# Substitutions in a nanobody against Immunity protein 8

The target, Immunity protein 8 from Actinomycetes: MARGTLIAESLEVGTVINDLPLRVHRLERVRPENISPEQTAAGTPAEWTLLFFDVADEDAERLADVLSGSLYSFGWYVDFATADETFVVFARRVFRYPSGDAAGRSEAQAYALSVGVPLSQTDW

The starting nanobody (VHH): QLQLVESGGGLVQAGGSMRLSCAASGSISGYSMGWHRQAPGKQRELVAAILNDLIDYDDSVKGRFTISRDNTKNTVYLQMNSLKVEDTAVYYCARSTRGPTGRFYWGQGTQVTVSS

Computed backbone of the complex, before any changes:
């Protein structure tokens, strides 16, 4: 079972996800404290809706593909992990690497910084 | 509950130096640690952050401030050189949270006052 958290505001208006058996088991509304000035300038909202979800491991790659097509392009990401792999998903880019692989994580972190994700949000 | 306690603030003349420390009551290894500051009437802003080998500085402090950490002492530092009056603020230590909570753990802050 893959587990992750989706910030609903990260998804482009018009996104529909209805062919994947996502189980949302927790919802939180938060006022995040970790938004960078660059994210604010790009329009990141001051309030987030956090959806904590599970998906079957066999659906993880499909989920990553759908999310990569649905995320807004600056400062947003979704991370989730199967038993064996970590996925970090950006607009039109998917990183997947064995969980605990420092090289894979470093590559994803470098990309995250390049697309406006602040350092404090990359401790996956 | 994680506690962060800043120390080292005070009054310093412009051009001077000061070193801030932040002692954590628990492990900081693998987390992003940072210093933020809030001047009167302004929003709290990032000054510097460190996660493993990655460091990010606000442009206004590059070349003057250095963030460092000692994971064995659960402590993070901010060395501030060539201080300017506009560096006057309350400086807060922060540790990231794992998971997308949108939150930091915050210290109580230490006042830094730079006089001309």
């Amino acid at each position: 079972m893959a587990r992750g958290t989706l910030i609903a505001e990260s998804l482009e208006v018009g996104t529909v996800i209805n062919d994947l058996p996502l189980r949302v088991h927790r919802l939180e509304r938060v006022r995040p404290e970790n938004i960078s000035p660059e994210q604010t300038a790009a329009g990141t909202p001051a309030e987030w809706t956090l959806l904590f979800f599970d998906v079957a491991d066999e659906d993880a790659e499909r989920l990553a593909d759908v999310l990569s097509g649905s995320l807004y392009s600056f400062g947003w990401y979704v991370d989730f992990a199967t038993a064996d792999e970590t996925f970090v998903v950006f607009a039109r880019r998917v990183f997947r690497y064995p969980s605990g692989d420092a090289a894979g994580r470093s590559e994803a972190q470098a990309y995250a910084l390049s697309v406006g994700v602040p350092l404090s949000q990359t401790d996956w | 509950q994680l506690q962060l306690v800043e120390s080292g603030g005070g009054l310093v003349q412009a051009g001077g130096s000061m070193r801030l420390s932040c002692a954590a009551s628990g492990s900081i290894s693998g987390y992003s640690m940072g210093w933020h500051r809030q001047a009167p009437g302004k929003q709290r802003e990032l000054v510097a952050a460190i996660l493993n080998d990655l460091i990010d500085y606000d442009d206004s402090v590059k070349g003057r401030f250095t963030i460092s950490r000692d994971n064995t002492k659960n402590t993070v530092y901010l060395q501030m050189n060539s201080l300017k009056v506009e560096d006057t603020a309350v400086y807060y230590c922060a540790r990231s949270t794992r998971g997308p909570t949108g939150r930091f753990y915050w210290g109580q802050g230490t006042q830094v006052t730079v006089s001309s």

Numbering is sequential along each chain, not by an antibody scheme. All structures and effects on binding here are computed rather than measured.

## The site

The target presents strand residues such as T5, I7 and E28, helix residues R105 and Q109, and loops carrying E33, N34, Y77 and L119 to D123.

In the binder's CDR1, S32 rests against target S120. In CDR2, L51 meets target L119, T122 and D123, and L54 meets target Q109 and L119. In CDR3, S96 hydrogen-bonds to target D123 and P100 touches target T5. Binder G102, F104 and framework W106 all hydrogen-bond to target E33.

Each candidate is made from and compared with the parent sequence, the best design so far. Substitutions are always in the binder.

## Y31S and G102Y

Predicted affinity falls, and the parent sequence stays. Binder Y31 in CDR1 only grazes target D123, while binder G102 pairs backbone to backbone with target E33. The candidate cannot be placed reliably on the target, so neither substitution can be singled out.

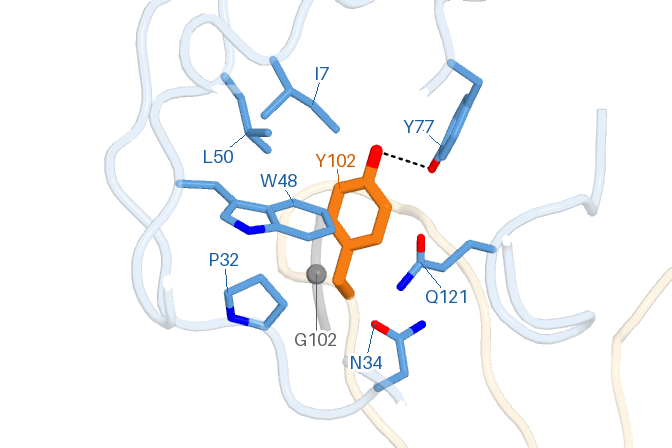
G102Y, with the old side chain gray, the new one orange, and target residues including P32, W48 and L50 blue. These views use one predicted model apiece and draw its polar contacts as dashes; a bond that most other predictions lack is treated as absent in the text.

## S96H

This candidate comes out far behind in the prediction and is dropped. The binder's small serine hydrogen-bonds to target D123. A histidine ring may be too bulky to do the same, though no dependable pose confirms this.

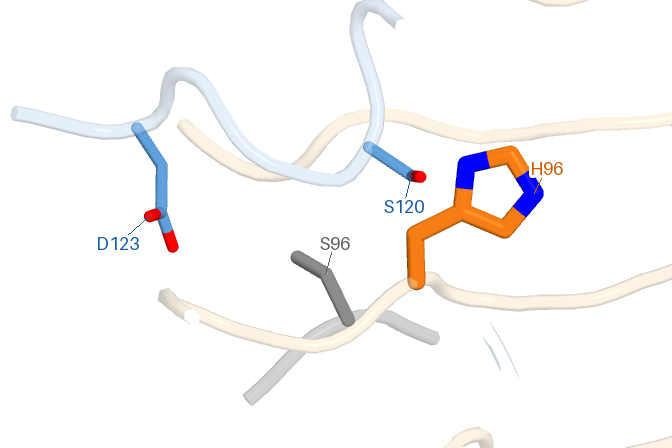
S96H with target S120 and D123.

## L51Y and S96K

The pair is computed to be strongly unfavorable and is set aside. It enlarges both the leucine lying against target L119 and the serine bonded to target D123. Lysine could in principle pair with that aspartate, but the binding mode is unresolved, and crowding may outweigh any attraction.

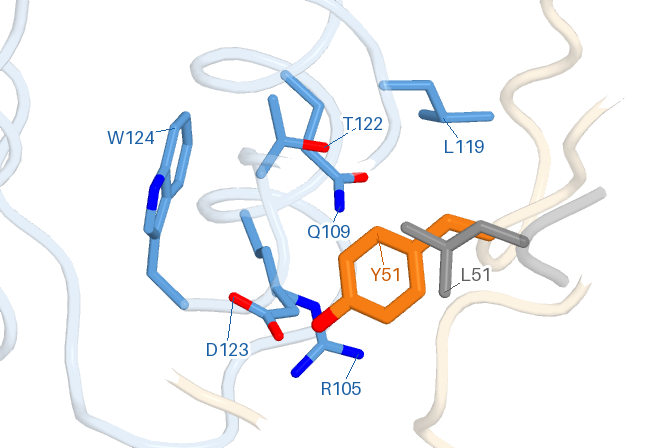
L51Y with target R105, Q109, L119, T122 and D123.

## S32K and L51H

Predicted affinity falls sharply, leaving the parent sequence unchanged. A long, charged side chain replaces the serine beside target S120, and a polar ring replaces the leucine against target L119. Either could spoil the fit, but the new contacts are uncertain.

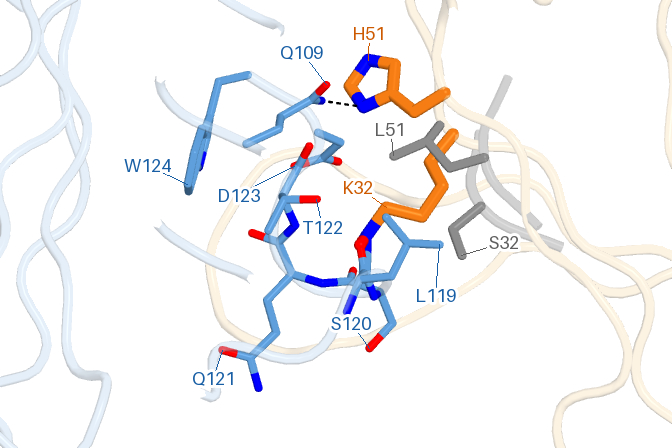
S32K and L51H with target Q109 and L119 through W124.

## T97I and G102I

These CDR3 substitutions are predicted to weaken binding and are not kept. Binder T97 only brushes target D123, whereas binder G102 bonds to the backbone of target E33. Branched isoleucine may restrict a loop shape that glycine allows, although there is no trustworthy pose to check.

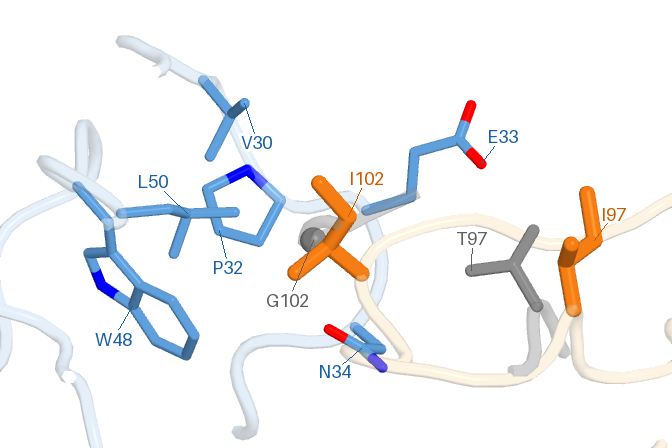
G102I and T97I with target V30, P32, E33 and W48.

## S32D

Aspartate is computed to be highly unfavorable, so serine stays. The candidate has no settled placement. In the parent sequence, this CDR1 position touches target S120, on the loop that also bears D123, so charge repulsion or extra bulk is a plausible cause.

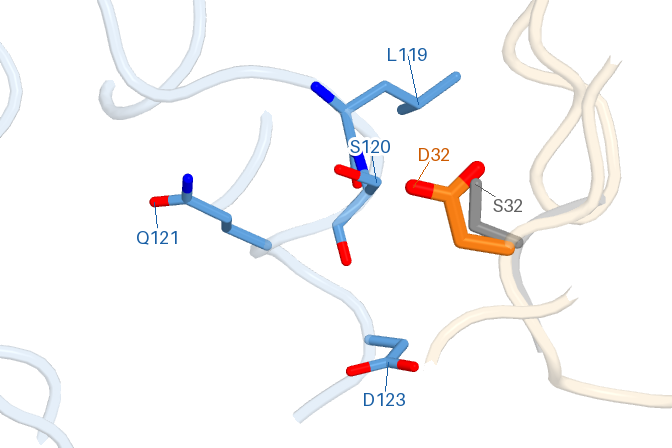
S32D laid onto the parent sequence's pose, with target L119, S120, Q121 and D123.

## S32I and I50T

The candidate lands far behind in the prediction and is discarded. Binder I50 in CDR2 has only marginal contact with target L119, and the new interface cannot be modelled with confidence. Every candidate that enlarges binder S32 fares badly, suggesting little room beside target S120, though only S32D isolates the position.

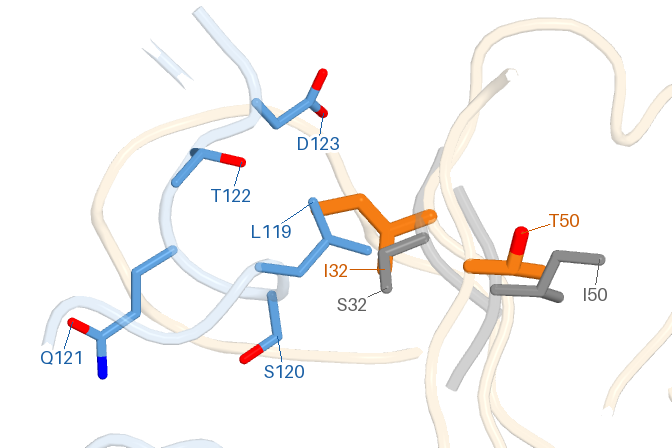
S32I and I50T with target L119 through D123.

## F104S

Predicted affinity falls steeply, and phenylalanine is retained. Binder F104 lies against target E33, N34 and S120 while its backbone bonds to E33. No reliable pose emerges for serine, which is probably too small to span both target loops.

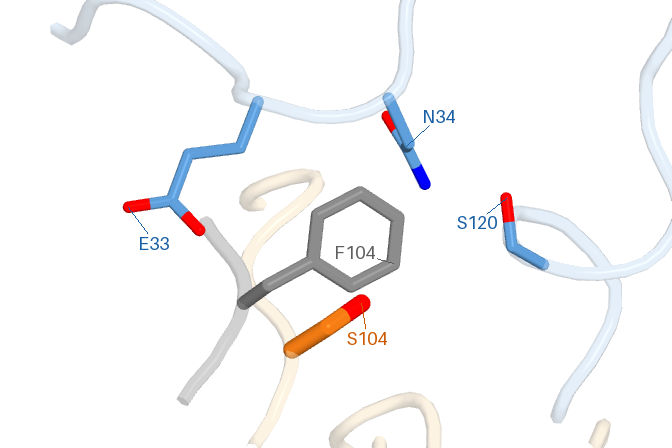
F104S with target E33, N34 and S120.

## N52D and R98K

Predicted affinity rises, and this candidate becomes the parent sequence. In CDR2, N52 has no steady partner, but negatively charged D52 forms a salt bridge with target R105. In CDR3, R98 only skims target D123, whereas K98 lies against it and hydrogen-bonds to its backbone. Both positions gain contacts, so the credit cannot be divided.

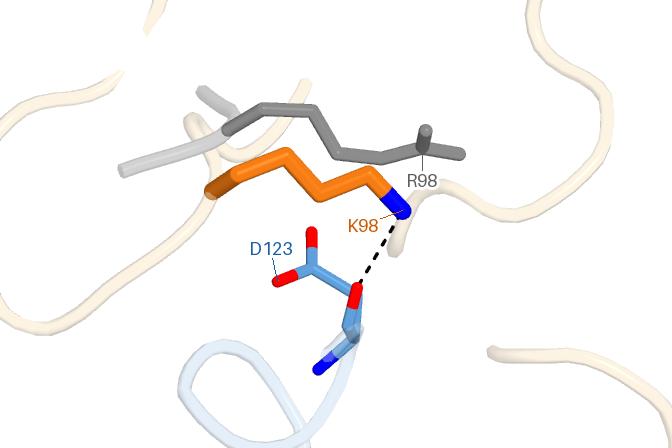
R98K with target D123.

## P100S

This substitution is computed to be favorable and is carried forward. Serine keeps proline's contact with target T5, adds target I7 and hydrogen-bonds to target Y77. Proline's side chain cannot make that bond, which likely explains part of the gain.

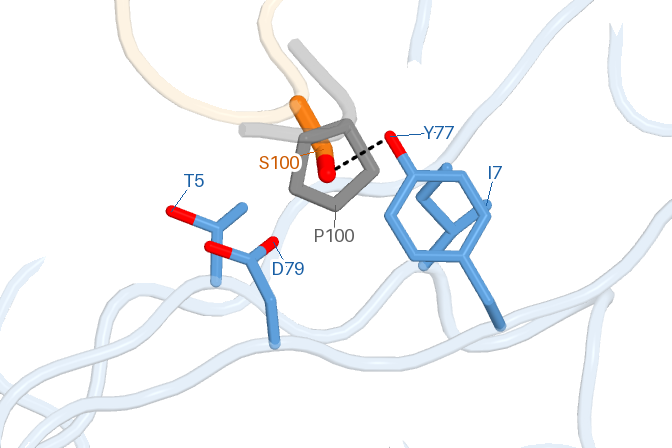
P100S with target T5, I7, Y77 and D79.

## G30Y

The candidate comes out behind in the prediction, so glycine remains. With either residue, this CDR1 position hardly reaches target R105 and D123. The contacts do not explain the loss.

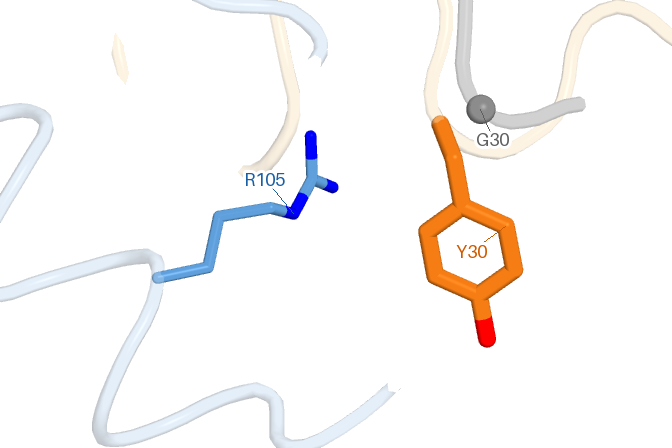
G30Y with target R105.

## L51I and G102Y

Together these are predicted to weaken binding greatly, and neither is kept. Binder Y102 preserves the backbone bond to target E33, hydrogen-bonds to target E28, and covers target V30, P32, W48 and L50. However, binder I51 lacks leucine's contact with target T122, and binder S100 loses target I7. Those losses, or strain from replacing glycine, may outweigh the additions: a larger contact surface need not make a better design.

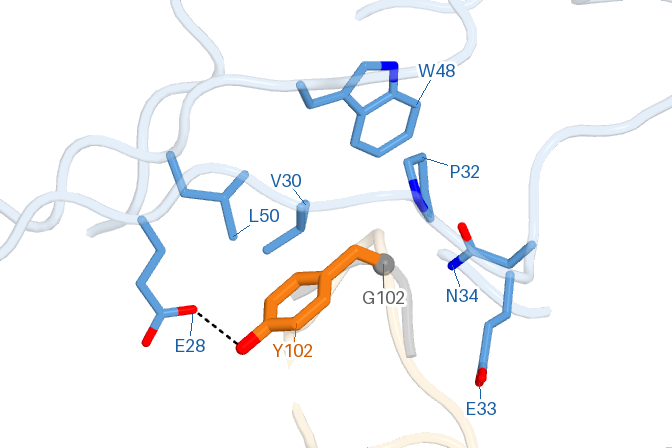
G102Y with target E28, V30, P32, E33, W48 and L50.

## F104E

Predicted affinity falls a long way, and the parent sequence stands. Glutamate keeps the backbone bond to target E33 and still touches target N34, but loses the packing against target E33 and S120. It also brings a negative charge near E33. Since serine fares badly too, the missing ring is the likelier common cause.

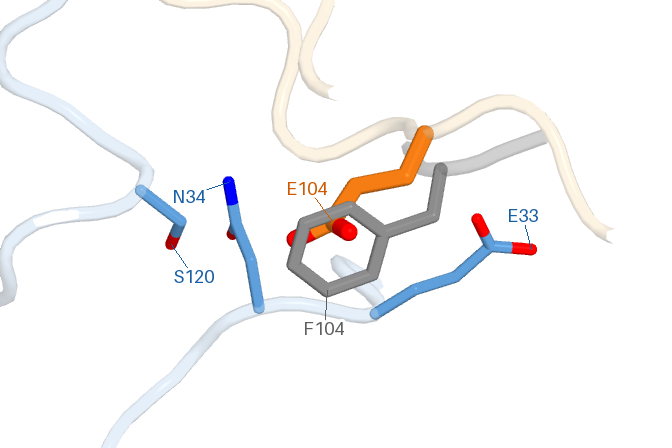
F104E with target E33, N34 and S120.

## D53G and S100N

This candidate comes out ahead in the prediction and becomes the parent sequence. Binder N100 gives up target T5 but keeps target I7 and the hydrogen bond to target Y77. It also lies against Y77 and bonds to its backbone, as suits a longer amide that both donates and accepts hydrogen bonds.

Elsewhere, binder D52 gains a hydrogen bond to target Q109, binder T101 meets target F52, and binder R103 forms a salt bridge with target E28. Binder position 53 in CDR2 has no stable contact before or after, but glycine might help by reshaping the loop, so either substitution may contribute.

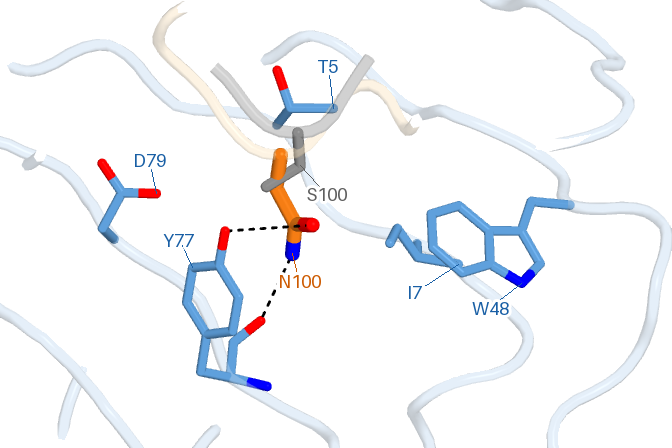
S100N with target T5, I7, W48, Y77 and D79.

## N100S and R103Q

The combination is computed to be unfavorable and is not adopted. Serine regains target T5 but retains only a hydrogen bond with target Y77. Neutral glutamine trades the salt bridge to target E28 for a bond to the backbone of target R31 and contact with target E33. Binder G102 gains a backbone bond to target N34, while binder T101 loses target F52. The new contacts apparently do not repay those lost.

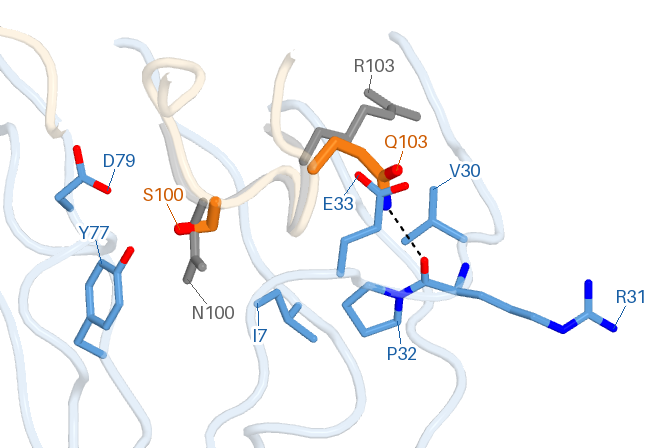
N100S and R103Q with target I7, R31, E33 and Y77.

## D52Y and G102N

Binding is predicted to weaken, so the parent sequence holds. Binder Y52 rests against target R105, without the salt bridge or the bond to target Q109. Binder N102 touches target P32 and W48 and bonds to the backbone of target E33, but glycine's backbone-to-backbone pairing is gone, as is binder F104's bond to E33. Binder N100 and T101 pick up target T5. Lost polar interactions at either site could account for the decline.

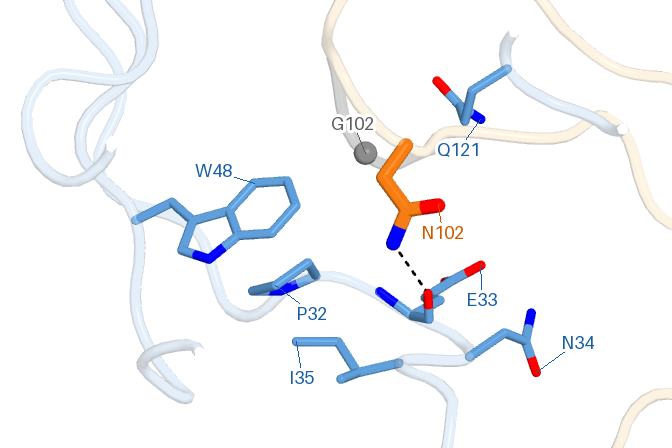
G102N with target P32, E33, N34 and W48.

## The resulting design

The best design overall carries N52D, D53G, R98K and P100N. It comes out far ahead of the start in the prediction, with a confidently modelled interface.

Its sequence: QLQLVESGGGLVQAGGSMRLSCAASGSISGYSMGWHRQAPGKQRELVAAILDGLIDYDDSVKGRFTISRDNTKNTVYLQMNSLKVEDTAVYYCARSTKGNTGRFYWGQGTQVTVSS

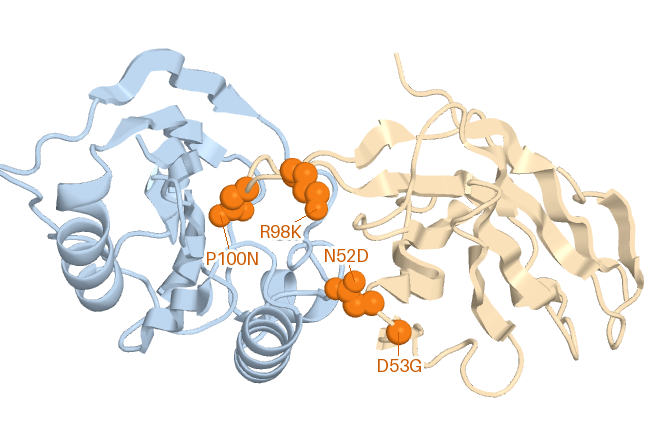
The whole final complex, with the target pale blue, the binder pale orange and side chains that differ from the start as orange spheres.

## What this target wants from a binder

Along the target loop from L119 to D123, the predictions favor small serines at binder positions 32 and 96, leucine at 51 and lysine at 98. Around target E33, they favor an aromatic ring at binder 104 and glycine at 102, supported by the unvaried W106. They also favor complementary charges, binder D52 facing target R105 and binder R103 facing target E28, and a hydrogen-bonding side chain such as asparagine at binder 100 for target Y77. The preferences at binder 51, 52, 98, 102 and 103, and for asparagine over serine at 100, rest on paired substitutions and are less certain.

In the binder, the predictions argue against enlarging S32 or S96, removing the F104 ring, replacing L51 or G102, putting tyrosine at 30, and giving up either salt bridge.